# Designing an antibody Fv against a bacterial HTH cro/C1-type domain-containing protein

Target sequence: MDRGQRARLIRTTRTKLGLSQGEFANRFHVPVGTLRDWEQARATAPDFAIAYVRVIGQYPEMVAKAVA

Starting Fv, with each chain numbered sequentially: VH: QVQLVQSGAEVKKPGSSVKVSCKASGGSIRDLVISWVRQAPGQGLEWMGWIVTIYDVTNYAQKFQGRVIITADESSNTAYMELNSLKSEDTAVYYCAKLDQDFDSIDDSKTNGTLDIWGQGTMVTVSS VL: DIVLTQTPLSLPVSLGDQASISCRSSQSLLHYNGDTYLHWYLQKPGQSPKLLIYKASDRFSGVPDRFSGSGSGTDFTLKISRVEAEDLGVYFCSQAVGYTPITFGAGTKLELK

Predicted structure:
């Protein structure tokens, strides 16, 4: 996945959960500035972040509880 | 101010589908989050799902997952809700409503998370 | 899903009475930003629902001050200090907290005795 595809995956996963960037950052412990850089494709989200976002998208309640 | 105007009443047979339209005016549908809510006669309100129009991202209530499709067409400034495999229990008034939410914000205090603008409703009757 | 339980389901009143409607949530509706995401809607006969109160206690534009909302966490109350004929209809509480679906209480019908 290129930088743009990674940015879209992150944004789509977050908005499908009905979360603002602030809410997502707070709930899943992603620094909000980093999240914005990834979503705006100013930086390439690394493979571990994409994996985390995919797990969040599939099990949002479980992940939120586990990292609380 | 944005206004939402819905398509007219429909009568459908069990097993068929319905597609209700929700046309925005006074603003671009691209900038809206559109929710769909239904109300069976004499019953309460039931949220069906929403679309974040700018990203074409949908979220559906579990009850409707697999039967509902929510879309938007920027060129006609119209959102749509399609409900498939209709049953008599799907007889209801179907509303579209604008969600006051900015999903690209880090300052959540600027929006209220409310359904602040509602369409007039579309009666869908499912009968043999 | 967050369950909202409204009581009573029917509230017969005389004009000029005070009315009080309860909404109880199965989970806290407190957001990390400090706001409480509990909202009240009124649906008058033959009309679409309309927003009355947002974030537990804030009146929406044009809503008379005889309407007041209170509560926090899981317990919420809507009060009408002096019921007028235009206040009759069904009141719904609603929440839209985080990634959970939007949910509504079953409604409270405010009607004349």
């Amino acid at each position: 996945m290129d930088r743009g595809q990674r940015a879209r995956l992150i944004r789509t996963t977050r908005t499908k959960l009905g979360l603002s960037q602030g809410e997502f950052a707070n709930r899943f412990h992603v620094p909000v500035g980093t999240l914005r850089d990834w979503e705006q494709a100013r930086a390439t989200a690394p493979d571990f972040a994409i994996a985390y976002v995919r797990v969040i998208g599939q099990y949002p309640e479980m992940v939120a509880k586990a990292v609380a | 101010q944005v206004q939402l105007v819905q398509s007219g009443a429909e009568v459908k047979k069990p097993g068929s589908s319905v597609k209700v339209s929700c046309k925005a005016s006074g603003g671009s549908i691209r900038d809206l989050v559109i929710s769909w809510v239904r109300q069976a006669p004499g019953q309460g309100l039931e949220w069906m799902g929403w679309i974040v129009t700018i990203y074409d991202v949908t979220n559906y209530a579990q009850k409707f997952q697999g039967r509902v499709i929510i879309t938007a067409d920027e060129s006609s400034n119209t959102a749509y809700m399609e409900l498939n495999s209709l049953k008599s229990e799907d007889t209801a008034v179907y509303y579209c409503a604008k969600l006051d939410q900015d999903f690209d914000s880090i300052d959540d205090s600027k929006t209220n998370g409310t359904l602040d603008i509602w369409g007039q409703g579309t009666m869908v009757t499912v009968s043999s | 899903d967050i369950v909202l339980t409204q009581t009573p389901l029917s509230l017969p009143v005389s004009l000029g009475d005070q009315a009080s409607i309860s909404c109880r949530s199965s989970q806290s509706l407190l957001h990390y930003n400090g706001d409480t995401y509990l909202h009240w809607y009124l649906q008058k006969p033959g009309q679409s629902p309309k927003l009355l109160i947002y974030k537990a206690s804030d009146r929406f534009s044009g809503v008379p001050d005889r309407f007041s909302g209170s509560g926090s966490g899981t317990d919420f109350t809507l009060k009408i200090s002096r019921v007028e004929a235009e206040d009759l209809g069904v009141y719904f509480c609603s929440q839209a907290v985080g990634y959970t679906p939007i949910t509504f209480g079953a409604g409270t019908k405010l009607e004349l005795k």

All structures and binding effects here are computed rather than measured, and may be mistaken.

## 1. Both CDR3 loops

How does heavy-chain Asp104Tyr/Ser105Asn with light-chain Tyr99Ile compare with the starting design, our first reference?

Prediction: It ranks worse. In the reference, Asp104 forms a salt bridge with target Arg14, Ser105 makes backbone hydrogen bonds with target Gln21 and Gly22, and Tyr99 rests against target Leu17, Leu19, Arg27, Pro60 and Glu61. The variant cannot be placed reliably, so its contacts are unknown.

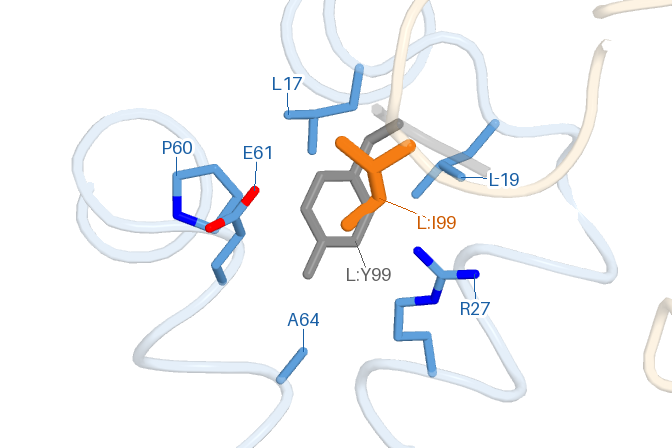
Light-chain Tyr99Ile near target Leu19, Arg27 and Pro60, with the old side chain gray, the new one orange and target residues blue. Throughout, dashed lines are the polar contacts of just the one model drawn; the description keeps to bonds found in a majority of the models.

## 2. CDR-H2 and CDR-H3

What does heavy-chain Asn59Thr/Gly113Lys do?

Prediction: Computed binding goes up sharply, making this the reference. Thr59 preserves asparagine's hydrogen bond to the backbone of target Lys16. Gly113 had no steady contact, whereas Lys113 forms a salt bridge with target Glu23. Heavy-chain Trp50 leaves target Gly18. The new charge pair is a plausible cause, although neither swap is tested alone.

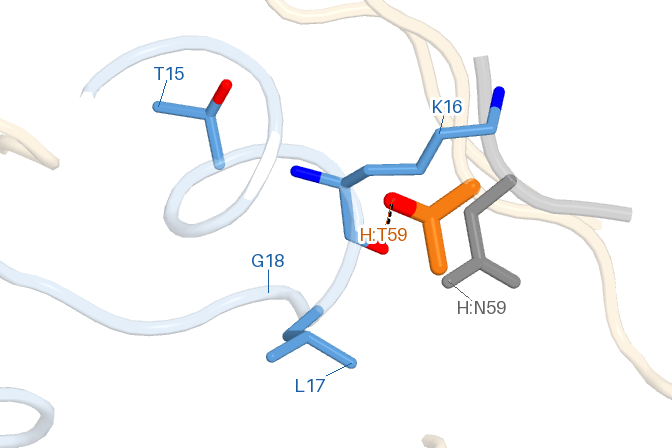
Heavy-chain Asn59Thr beside target Thr15, Lys16 and Gly18.

## 3. Both CDR3 loops

How does heavy-chain Asp102Glu with light-chain Gly98Pro fare?

Prediction: Modelled binding is reduced. Glu102, like the aspartate, only grazes target Ser20. Pro98 settles against target Leu19, which glycine merely brushed, but heavy-chain Asp108 loses its hydrogen bond to Ser20. Proline's rigidity may shift the neighbouring loops.

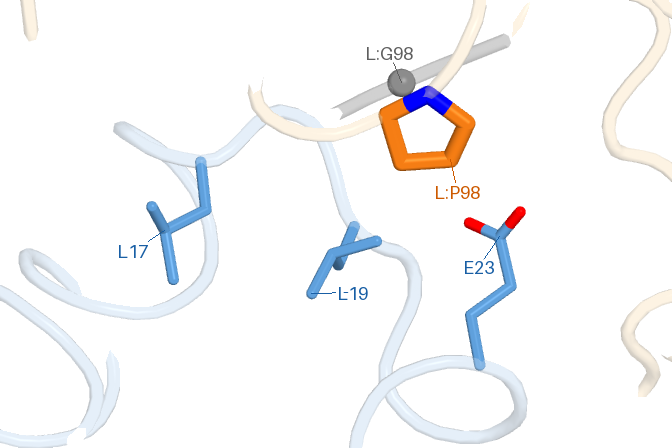
Light-chain Gly98Pro near target Leu19 and Glu23, with the old binder laid onto the new pose.

## 4. CDR-L1

What follows from light-chain Tyr32His?

Prediction: Binding is essentially unchanged in the model, and Tyr32 stays. Histidine still lies against target Glu23 and Asn26, but gives up tyrosine's hydrogen bonds to the target's Gly22 and Glu23 backbone. Those bonds seem dispensable, or are offset by new heavy-chain contacts with target Thr15 and Gly18.

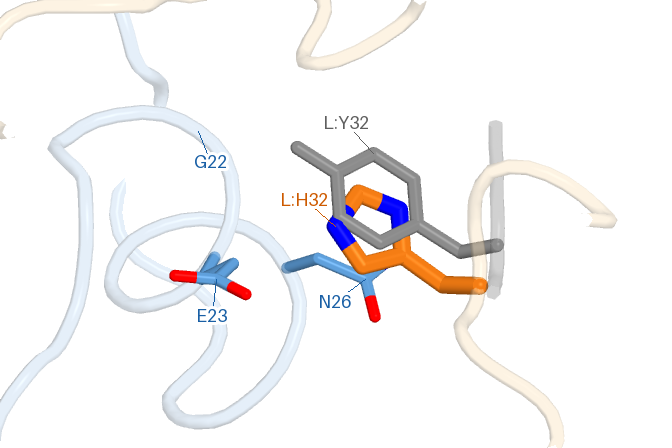
Light-chain Tyr32His beside target Gly22, Glu23 and Asn26.

## 5. Both CDR3 loops

What about heavy-chain Asp104Ile/Asp108His with light-chain Gly98Leu?

Prediction: The design ranks far worse, with no dependable placement on the target. Isoleucine cannot reproduce Asp104's salt bridge with target Arg14, and histidine replaces the hydrogen-bond partner of target Ser20. Leucine adds bulk where glycine hardly made contact. Any of these could contribute.

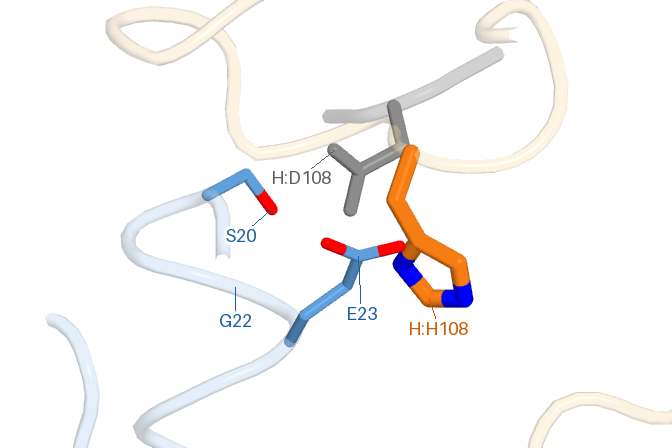
Heavy-chain Asp108His near target Ser20, Gly22 and Glu23.

## 6. CDR-H3

Does heavy-chain Ser105Asp make a difference?

Prediction: Computed binding is improved, and Asp105 joins the reference. Serine made backbone hydrogen bonds with target Gln21 and Gly22, while aspartate retains only the Gly22 link. Heavy-chain Thr58 also loses its bond to target Lys16. The contacts do not explain the gain.

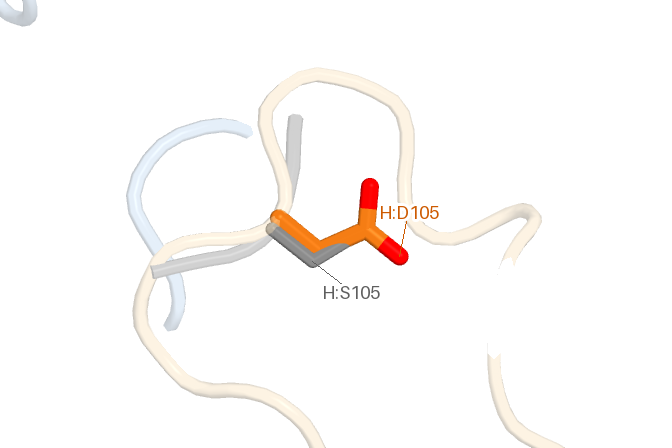
Heavy-chain Ser105Asp, with no target residue close enough to be drawn.

## 7. CDR-H2

What happens with heavy-chain Val57Gly?

Prediction: The modelled interface deteriorates badly. Valine nestles against target Thr15 and Lys16, whereas glycine scarcely reaches Thr15. Heavy-chain Tyr55 also loses Thr15, and new contacts between heavy-chain Thr59 and target Gly18 do not compensate. Valine's branched side chain probably seats this loop on the target helix.

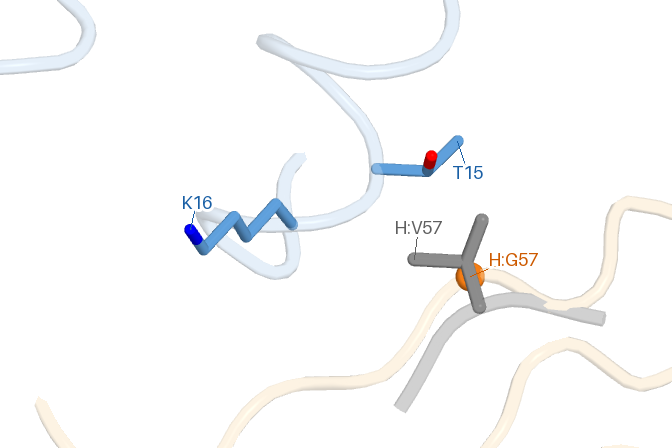
Heavy-chain Val57Gly beside target Thr15 and Lys16.

## 8. CDR-H2 and CDR-H3

Where does heavy-chain Thr58Val/Asp104His/Asp105Thr rank?

Prediction: It ranks worse than the reference. Position 58 stays marginal to target Lys16, and Thr105 regains the backbone bond with target Gln21. His104 leans on Gln21 but forfeits the salt bridge to target Arg14. That loss is a likely cost, though the swap also undoes the favorable Asp105.

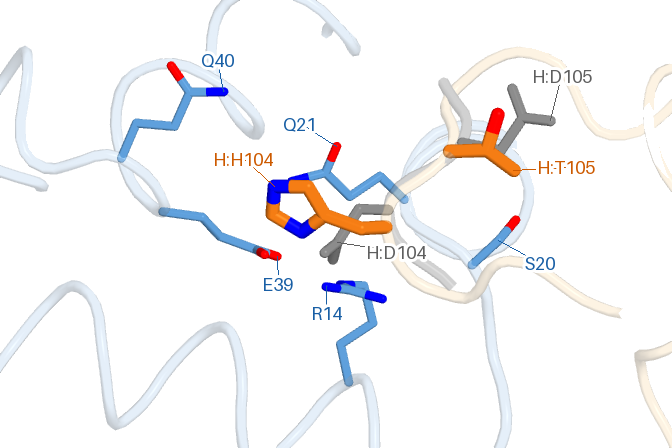
Heavy-chain Asp104His/Asp105Thr near target Arg14, Gln21 and Glu39.

## 9. CDR-H3

How does heavy-chain Gln101Leu affect the design?

Prediction: Computed binding goes down steeply. Glutamine lightly touches target Ser20 and Glu23, while leucine only skims target Gly18. Heavy-chain Thr59 loses a hydrogen bond to the backbone of target Thr15, though some packing is gained elsewhere. These modest changes leave the size of the drop unexplained.

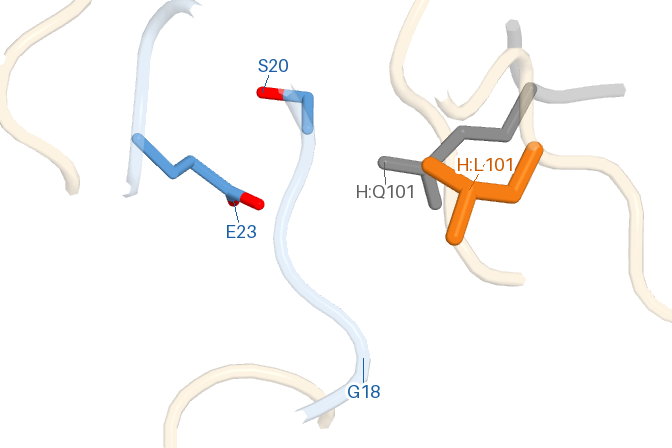
Heavy-chain Gln101Leu near target Gly18, Ser20 and Glu23.

## 10. CDR-H2 and CDR-H3

What comes of heavy-chain Thr58Tyr/Ile106Leu?

Prediction: Modelled binding is reduced. Tyr58 makes a backbone hydrogen bond to target Lys16, which threonine only grazed, and Leu106 meets target Gln21, Val32 and Arg36 just as isoleucine did. The contacts offer no clear cause.

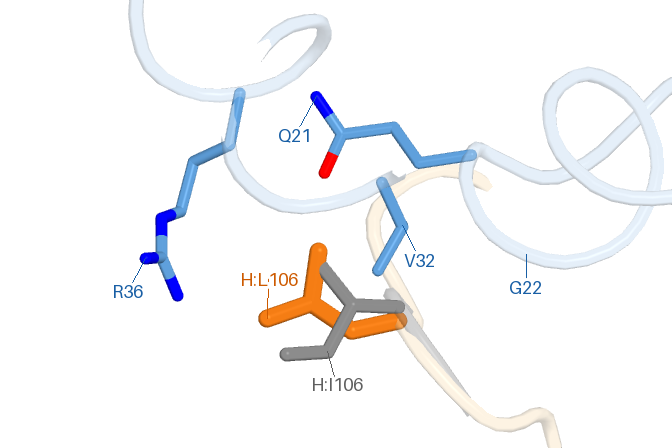
Heavy-chain Ile106Leu beside target Gln21, Val32 and Arg36.

## 11. CDR-H2 and CDR-H3

How does heavy-chain Thr58Asp/Asp108Trp/Lys113Tyr compare?

Prediction: It ranks far worse, and its position on the target is uncertain. Thr58 had little contact to lose, but Asp108 hydrogen-bonded to target Ser20 and Lys113 paired with target Glu23. Exchanging these charged side chains for large aromatics plausibly disrupts that polar patch.

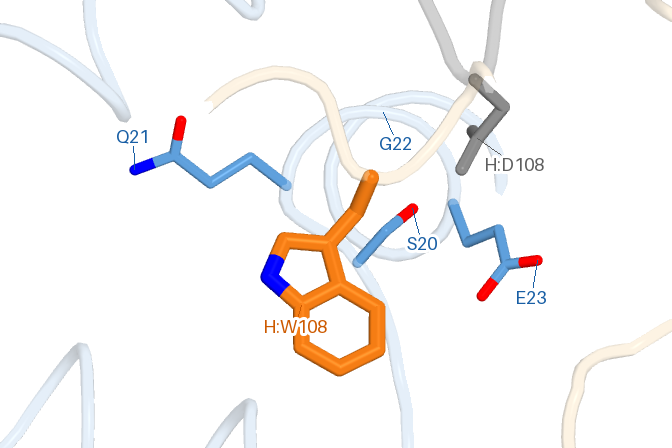
Heavy-chain Asp108Trp near target Ser20 and Glu23, with the variant laid onto the earlier design's pose.

## 12. Both CDR3 loops

What is the effect of heavy-chain Asp104Tyr with light-chain Gly98Asn?

Prediction: Computed binding falls a long way. Tyr104 trades the salt bridge with target Arg14 for packing against target Arg11 and Gln21. Asn98 adds a hydrogen bond to target Arg27 that glycine lacked, while heavy-chain Tyr55 and Thr59 lose contacts with target Thr15. The new interactions may be poor substitutes for the charge pair, though neither swap is isolated.

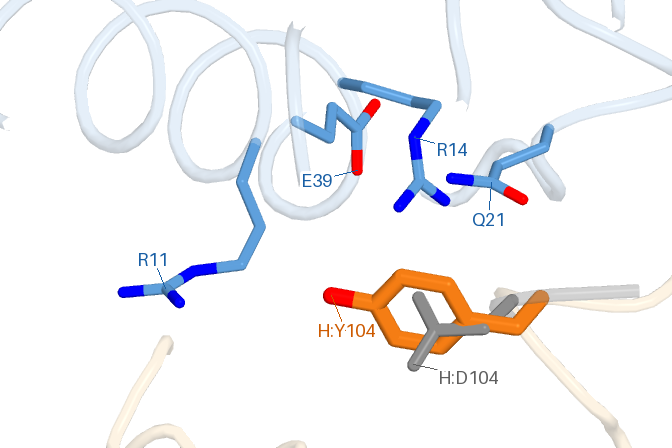
Heavy-chain Asp104Tyr among target Arg11, Arg14, Gln21 and Glu39.

## 13. CDR-H3, CDR-L1 and CDR-L3

What happens when heavy-chain Gln101Phe joins light-chain His31Leu/Tyr99Ile?

Prediction: The modelled interface improves, and this becomes the reference. Phe101 lies against target Ser20, which glutamine hardly reached. Leu31 stays against target Glu23 without histidine's hydrogen bond. Ile99 exchanges tyrosine's contacts with target Leu19, Glu23, Asn26 and Arg27 for Pro60 and Glu61. Heavy-chain Lys113 gains a hydrogen bond to the backbone of target Gly18.

Credit cannot be divided among the swaps. If Phe101 helps, its flat ring may matter more than hydrophobicity, since leucine there fared poorly.

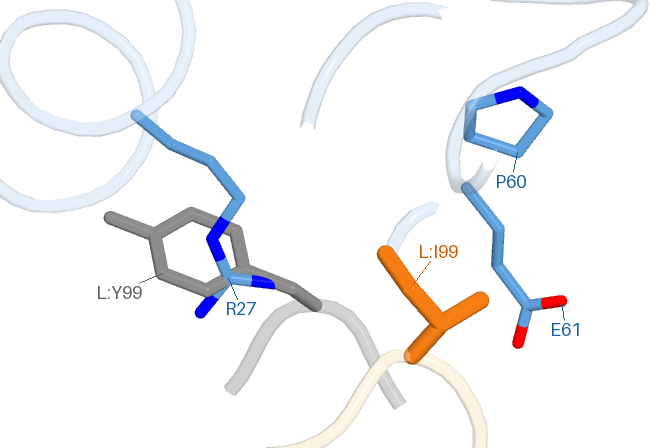
Light-chain Tyr99Ile near target Arg27, Pro60 and Glu61, with the old binder laid onto the new pose.

## 14. CDR-L1

What does light-chain Tyr37Asn do?

Prediction: The design ranks far worse and cannot be positioned with confidence. Tyr37 only brushes target Glu23, so direct contact explains little. Its ring may instead support the surrounding binder loops in a way that the smaller asparagine cannot.

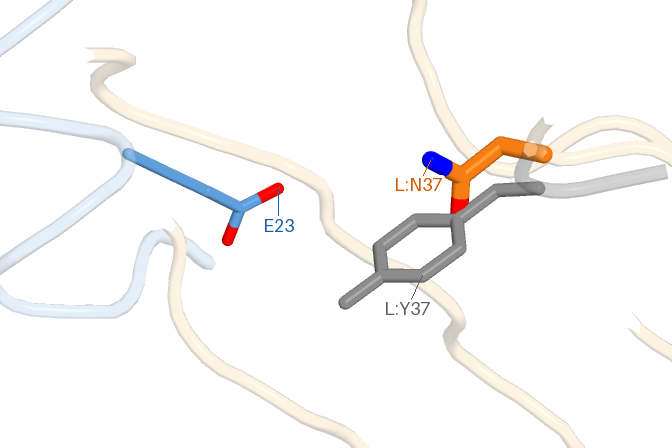
Light-chain Tyr37Asn near target Glu23, with the variant laid onto the earlier design's pose.

## 15. CDR-L3

How does light-chain Ile99Val fare?

Prediction: Computed binding holds about level, and Ile99 stays. Valine, shorter by one carbon, keeps contact with target Glu61 but no longer reaches Pro60. That extra reach apparently counts for little.

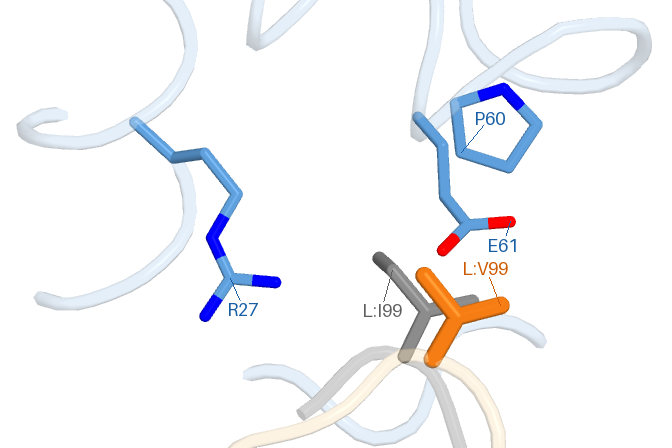
Light-chain Ile99Val near target Arg27, Pro60 and Glu61.

## 16. Both CDR3 loops

What follows from heavy-chain Asp108Tyr with light-chain Gly98Ser?

Prediction: Modelled binding is reduced. Tyr108 removes a negative charge near target Glu23, but loses the hydrogen bond to target Ser20 and finds no steady partner. Ser98, like glycine, makes no lasting contact. Heavy-chain Lys113 also loses its bond to target Gly18. The lost hydrogen bonds may outweigh any relief of repulsion.

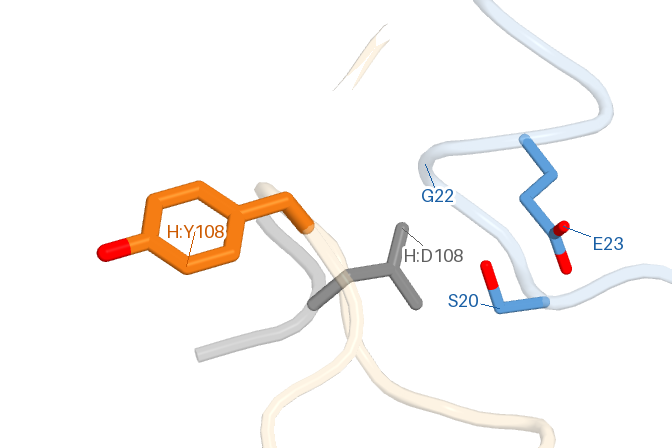
Heavy-chain Asp108Tyr near target Ser20, Gly22 and Glu23.

## 17. CDR-H2

What about heavy-chain Val57Gln?

Prediction: Computed binding goes down sharply. Glutamine still meets target Thr15 and Lys16, and light-chain Ile99 slips off target Pro60, which seems too little to explain the drop. Since glycine also fares badly, this site probably prefers valine's compact, nonpolar shape.

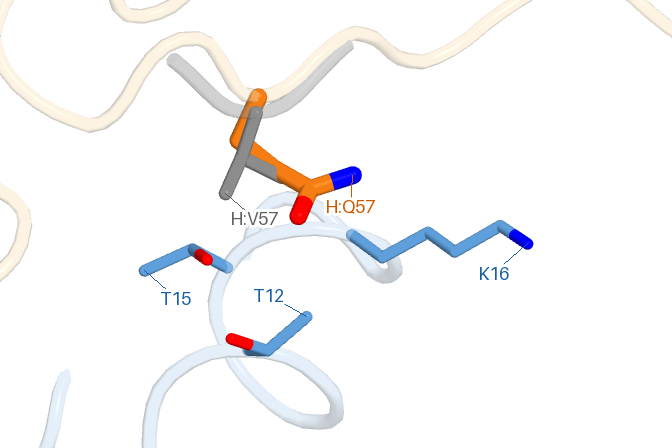
Heavy-chain Val57Gln beside target Thr12, Thr15 and Lys16.

## What the predictions favor

Design 13 is best overall, ranking far better than the start with a confidently modelled interface. It carries heavy-chain Asn59Thr/Gln101Phe/Ser105Asp/Gly113Lys and light-chain His31Leu/Tyr99Ile.

Its sequence: VH: QVQLVQSGAEVKKPGSSVKVSCKASGGSIRDLVISWVRQAPGQGLEWMGWIVTIYDVTTYAQKFQGRVIITADESSNTAYMELNSLKSEDTAVYYCAKLDFDFDDIDDSKTNKTLDIWGQGTMVTVSS VL: DIVLTQTPLSLPVSLGDQASISCRSSQSLLLYNGDTYLHWYLQKPGQSPKLLIYKASDRFSGVPDRFSGSGSGTDFTLKISRVEAEDLGVYFCSQAVGITPITFGAGTKLELK

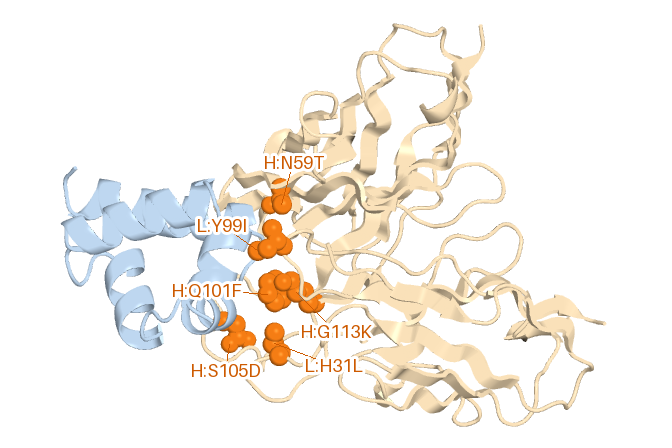
The whole final complex, with the target pale blue, the binder pale orange and side chains that differ from the start as orange spheres.

On the heavy chain, the predictions favor opposite charges facing the target: Asp104 at Arg14 and Lys113 at Glu23, with Asp108 hydrogen-bonding to Ser20. Every design replacing one of these ranks worse, though always with other swaps present. Single swaps support compact, nonpolar Val57 against target Thr15 and Lys16, and aspartate over serine at 105. The best design also uses Thr59 to bond to the target's Lys16 backbone, aromatic Phe101 and Phe103 along the target's Gly18–Ser20 loop, and nonpolar Ile106 against target Val32 and Arg36.

On the light chain, Leu31 and Tyr32 cover target Glu23, with histidine tolerated at 32. Position 99 accepts isoleucine or valine near target Glu61.

The predictions argue against glycine or glutamine at heavy-chain 57, leucine at heavy-chain 101 and asparagine at light-chain 37. Replacing light-chain Gly98 also looks risky, although it is only ever tested in combination.